# A nanobody against a DUF2283 protein

The target was a DUF2283 domain-containing protein from Chthonomonadetes, possibly one domain of a longer chain. Its site consisted mostly of strands, with aromatic side chains among charged ones.

Target sequence: MPSFELRYDEDNDVLEVTFASPDERLARSFALNDHIFLYADPSFNILAGMAFYNYSSLLLVSETELTELAGLSEAQRQACLNLLLDRPASLFFDLTDPDQLIARVIAPDLEPLVLSSYP

Starting nanobody: QVQLVESGGGLVQAGGSLRLSCAASERRVVQGAMGWFRQAPGKEREFVAAILALGGSTDYADSVKGRFTISRDNNKNTISLQMNSLKPEDTAVYYCAAKSEWPLSRDEESYEHWGQGTQVTVSS

This is the structural model for those sequences.
Amino acid sequence: MPSFELRYDEDNDVLEVTFASPDERLARSFALNDHIFLYADPSFNILAGMAFYNYSSLLLVSETELTELAGLSEAQRQACLNLLLDRPASLFFDLTDPDQLIARVIAPDLEPLVLSSYP
Amino acid sequence: QVQLVESGGGLVQAGGSLRLSCAASERRVVQGAMGWFRQAPGKEREFVAAILALGGSTDYADSVKGRFTISRDNNKNTISLQMNSLKPEDTAVYYCAAKSEWPLSRDEESYEHWGQGTQVTVSS
């Protein structure tokens, strides 16, 4: 089973997800849009984490546009979309129309292994 | 374009406290790590503290560990440095810095964006 750690900042409505061990250090942040950030290597081979700002609001809309992907080269955009189509990213949103860069943020079925919150 | 603006510097007696703040103009530029460096007159700039955007892990220089606390406010794209038990040797210009790469780093060359600095003076 892939392991990950969830941290939800209730005061700021931010969901943080960490997939890699603390020693995985080639990751950079990439914006998908103004609210959703990936932490991955520049070639989009390994997803180390994700951050969802205004998470409760994101869960309420049926569609979210991944606007920043439009600015990438075709090769980089496709690599990023491939990364997002598979686990673990697919636990947190569904690429409902990848050709139009549209996704739906979902609440994952939480496993009993990691439960945490920030005050 | 991208700006980091420090505030909160000033003059304080030894043993006193100050709180520095650093505000970023854009959320995307501070999604890796942010940190504080300082430079005393005639010395090289040195690492003080850093915090990860994701997960909030921190790192501190040995000289400030236990006295300084770095924190992050995700809504305001700000970090703060609470400086307690200040000593004259803490006198310096304090600089805020940010990088897009995730790992914490003490190496100033890994930081992409820098503030203008704020003076902290600790009198005996």

Residues are numbered sequentially along each chain, not by an antibody scheme. Every structure, and every gain or loss in binding, was computed rather than measured.

## The CDR loops

Initially, the binder's CDR1 lay against target F37 and Y53, CDR2 against target E16 and Y39, and CDR3 along target A27 to S29.

The first variant combined G to Y at position 32, in CDR1, with P to K at position 103, in CDR3. Binding-wise, it was predicted to be severely impaired. Binder G32 had grazed target S29, and P103 had rested on target R25. The variant could not be placed reliably, so neither crowding by tyrosine nor repulsion between lysine and arginine could be established. The starting design remained the running best.

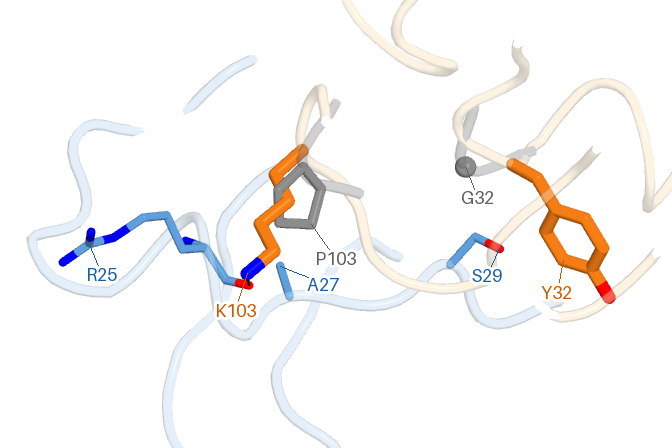
G to Y at 32 and P to K at 103 near target R25, A27 and S29, with old side chains gray, new ones orange and target residues blue. Here and below, any dashes link polar atoms that lie close in one sampled model; some don't hold up in repeat predictions, and the text doesn't count them.

Next came A to M at position 53, in CDR2, with P to L at position 103. This variant would presumably bind much more strongly than the running best, and both substitutions were kept. Methionine, like alanine, only brushed target E16 and Y39, though it also reached Y53. Leucine left target R25 for light contact with P22 and D23. Binder R72 gained a salt bridge to target E16, while binder Q31 lost its side-chain hydrogen bond to target Y39 and its packing on Y53. The interface may have resettled, but neither substitution could be credited alone.

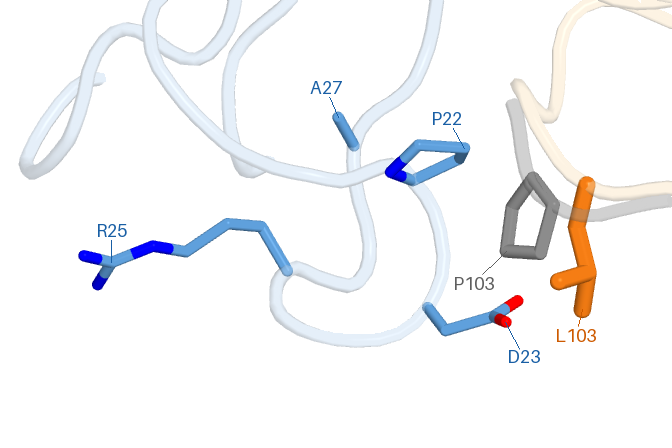
P to L at 103 near target P22, D23, R25 and A27.

Against the target, V to A at position 29, in CDR1, performed better than the running best in the model and was carried forward. Neither side chain touched the target consistently. Framework residues N74 and N75 gained packing on target V14, suggesting an indirect effect on how the binder sat.

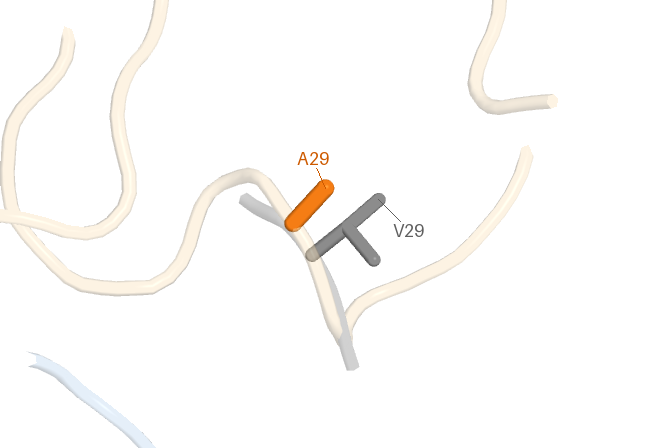
V to A at 29, with no target residue close enough to draw.

## CDR3 along the target backbone

For W to L at position 102, the computed verdict was strongly detrimental. Tryptophan had spread across target T18, A27, Y39 and A48. Leucine preserved the backbone hydrogen bond to A27 and the packing on A27 and Y39, but lost T18 and A48, apparently being too small to cover the patch. Binder G55 also lost its hydrogen bond to target R7.

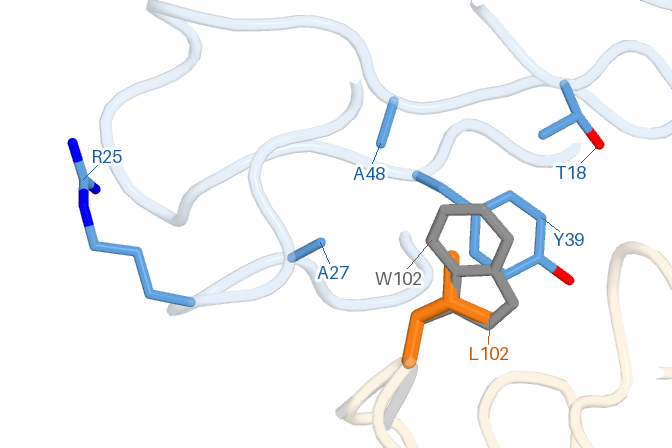
W to L at 102 among target T18, R25, A27, Y39 and A48.

Changing S to N at position 100 was predicted to leave the complex about as stable, and was not adopted. Both residues paired backbone to backbone with target S29. Asparagine traded serine's hydrogen bond to target R28 for further bonding and packing with S29, seemingly an even exchange.

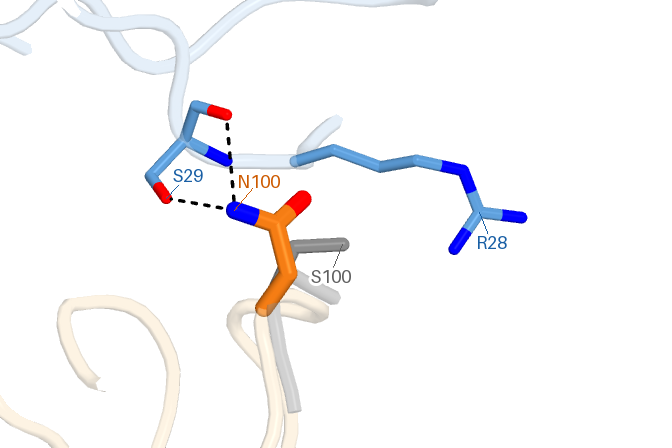
S to N at 100 beside target R28 and S29.

With E to M at position 101, modelled binding was essentially unchanged, so glutamate stayed. It had only skimmed target A27 and R28, whereas methionine packed against R28. This side chain apparently mattered little.

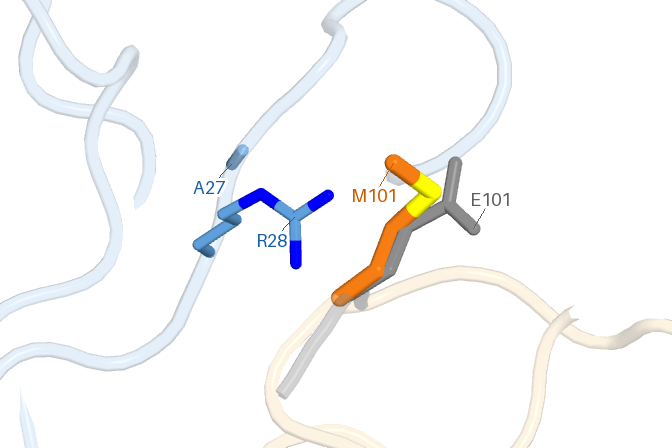
E to M at 101 beside target A27 and R28.

The variant with Y in place of W at position 102 was expected to bind more weakly than the running best. Like leucine, tyrosine held target A27 and Y39 but missed T18 and A48. Its penalty was smaller, suggesting that one aromatic ring partly replaced the broader indole.

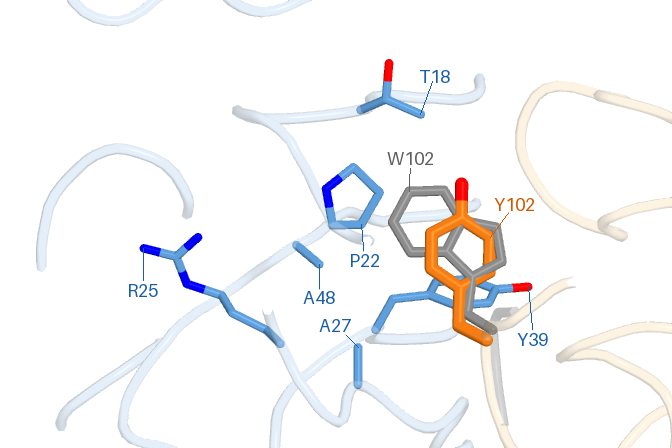
W to Y at 102 among target T18, P22, R25, A27, Y39 and A48.

## CDR2 beside target E16 and Y39

In the model, L to W at position 54 performed far worse than the running best. Leucine had packed on target E16, Y39 and G49. Tryptophan added V17, T18 and A48, and hydrogen-bonded to the V17 backbone. However, binder W102 lost target T18, binder G55 lost target R7, and binder N74 lost target V14. The larger ring probably gained its contacts by displacing its neighbors.

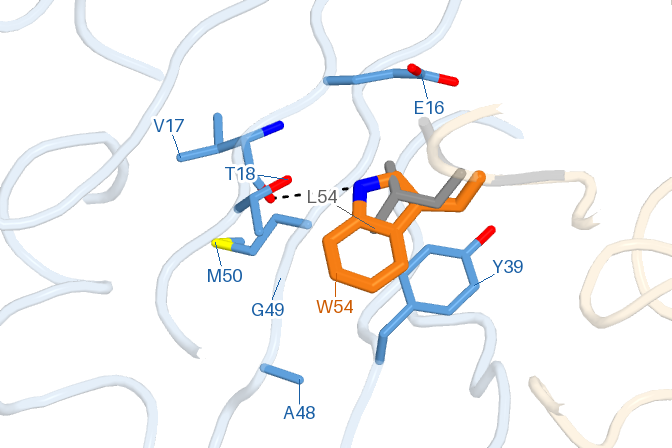
L to W at 54 among target E16, V17, T18, Y39, A48, G49 and M50.

## CDR1 and the flanking charges

Another variant paired Q to E at position 31, in CDR1, with E to K at position 112, in CDR3. The predicted verdict was highly detrimental. Glutamine had packed on target F37 and hydrogen-bonded to Y53 and, through its backbone, Y39. Glutamate barely reached target S29 and Y39, and binder R27 lost its hold on target D34, F37 and Y53. Lysine, meanwhile, abolished the salt bridge from E112 to target R28. Either change could have been responsible.

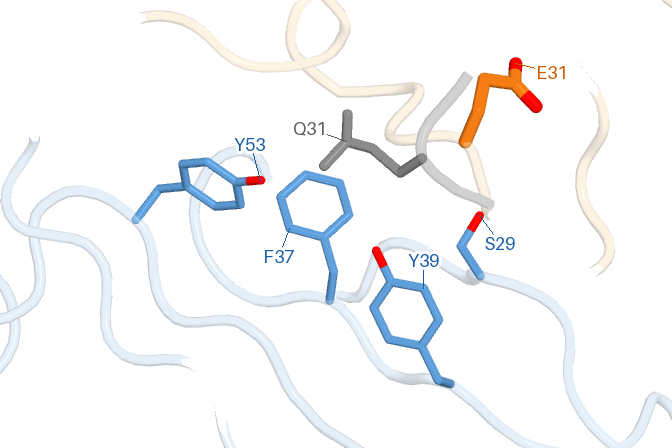
Q to E at 31 near target S29, F37, Y39 and Y53.

Shortening Q to N at position 31 stabilized the modelled complex, giving a new running best. Asparagine retained glutamine's contacts and restored the side-chain hydrogen bond to target Y39. The shorter amide plausibly fitted better between the target's tyrosines.

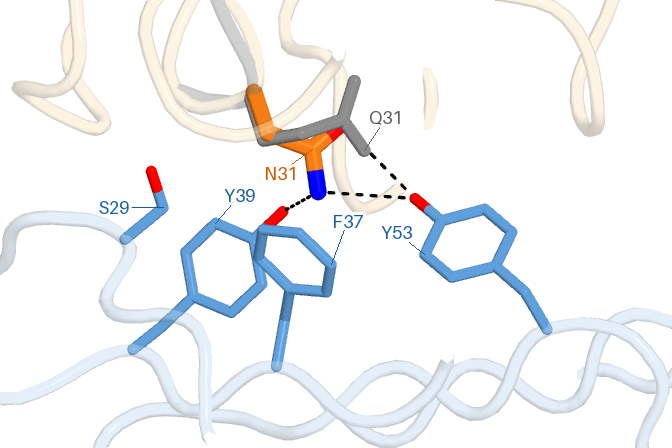
Q to N at 31 near target S29, F37, Y39 and Y53.

After N to F at position 31, predicted binding was greatly impaired. Phenylalanine, which has no polar side-chain group, kept only the backbone hydrogen bond to target Y39. CDR1 appeared to shift: binder V30 picked up target S29 and F37, while binder R27 again lost its partners.

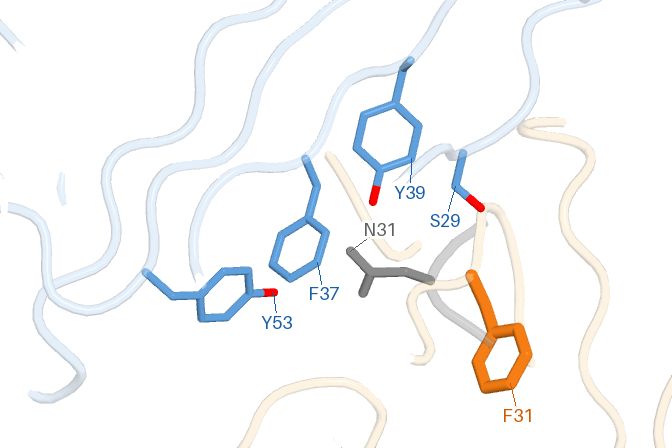
N to F at 31 near target S29, F37, Y39 and Y53.

Combining E to S at position 101 with E to L at position 112 was expected to give far weaker binding than the running best. Serine merely grazed target A27, and leucine forfeited the salt bridge to target R28. Since position 101 had tolerated methionine, the lost bridge was the likelier cause, though it was not isolated.

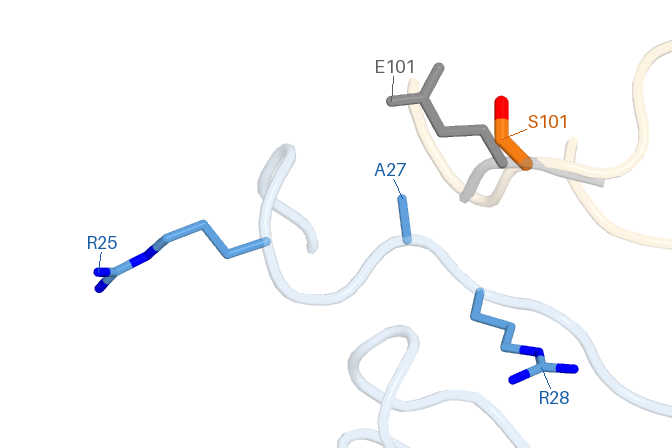
E to S at 101 near target R25, A27 and R28.

A variant with N to Y at position 31 and L to A at position 103 did worse than the running best in the prediction. Neither residue at 103 made lasting contact with the target. Tyrosine, despite its hydroxyl, kept only the backbone bond to target Y39, and binder R27 disengaged. The resemblance to phenylalanine pointed toward position 31 without proving it responsible.

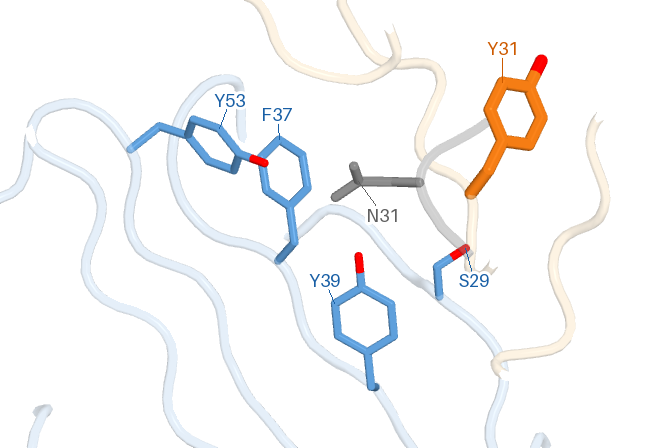
N to Y at 31 near target S29, F37, Y39 and Y53.

For N to L at position 31, the computed verdict was very harmful. Leucine lost asparagine's hydrogen bonds and its packing on target F37, and binder R27 was dislodged too. Because leucine is close to asparagine in size, the position seemed to need the amide's polarity as well as a suitable volume.

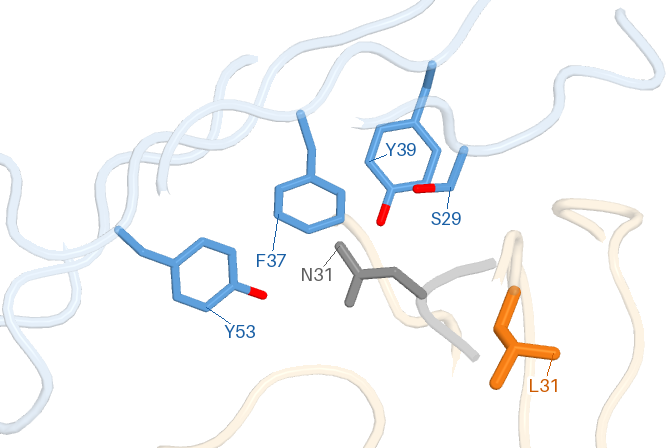
N to L at 31 near target S29, F37, Y39 and Y53.

Changing R to T at position 28 of the binder was predicted to destabilize the complex. Arginine had packed against target E68, on a helix, and formed a salt bridge with it. Short, neutral threonine only brushed target S29, A31 and F37, and binder N74 and N75 lost their packing on target V14. The long cation probably anchored this edge.

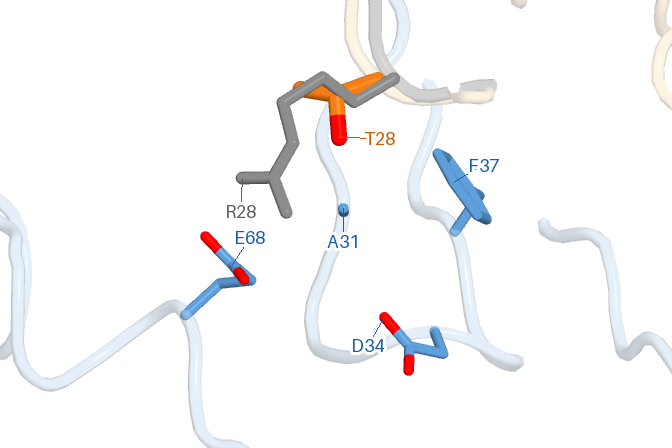
R to T at 28 near target A31, D34, F37 and E68.

## The whole interface

The best design carried V to A at 29, Q to N at 31, A to M at 53 and P to L at 103. It was predicted to bind far better than the start, with a confidently modelled interface.

Final nanobody: QVQLVESGGGLVQAGGSLRLSCAASERRAVNGAMGWFRQAPGKEREFVAAILMLGGSTDYADSVKGRFTISRDNNKNTISLQMNSLKPEDTAVYYCAAKSEWLLSRDEESYEHWGQGTQVTVSS

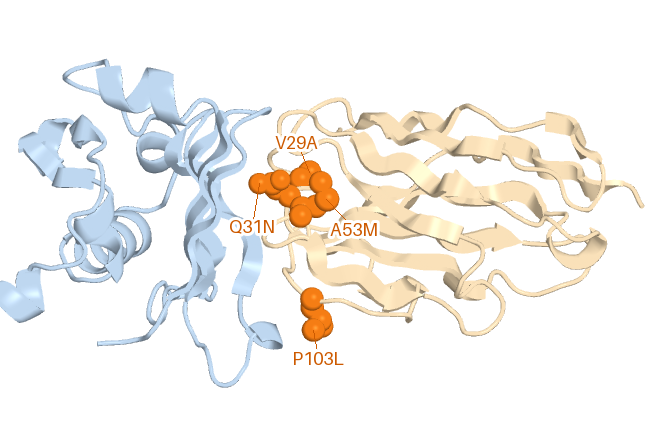
The final complex, with the target pale blue, the binder pale orange and the side chains that differ from the start as orange spheres.

The predictions favored a binder with tryptophan at 102, covering target T18, A27, Y39 and A48, and a moderately sized leucine beside it at 54. At 31 they favored a short, neutral amide bonding to target Y39 and Y53, with binder R27 still seated on target F37 and Y53. At the edges they favored opposite charges: binder R28 against target E68 and, less certainly, binder E112 against target R28. Alanine was preferred to valine at 29, M53 and L103 were supported only as a pair, and positions 100 and 101 allowed some freedom. The changes to avoid were shrinking 102, enlarging 54, placing a hydrophobic or aromatic side chain at 31, and removing those salt bridges.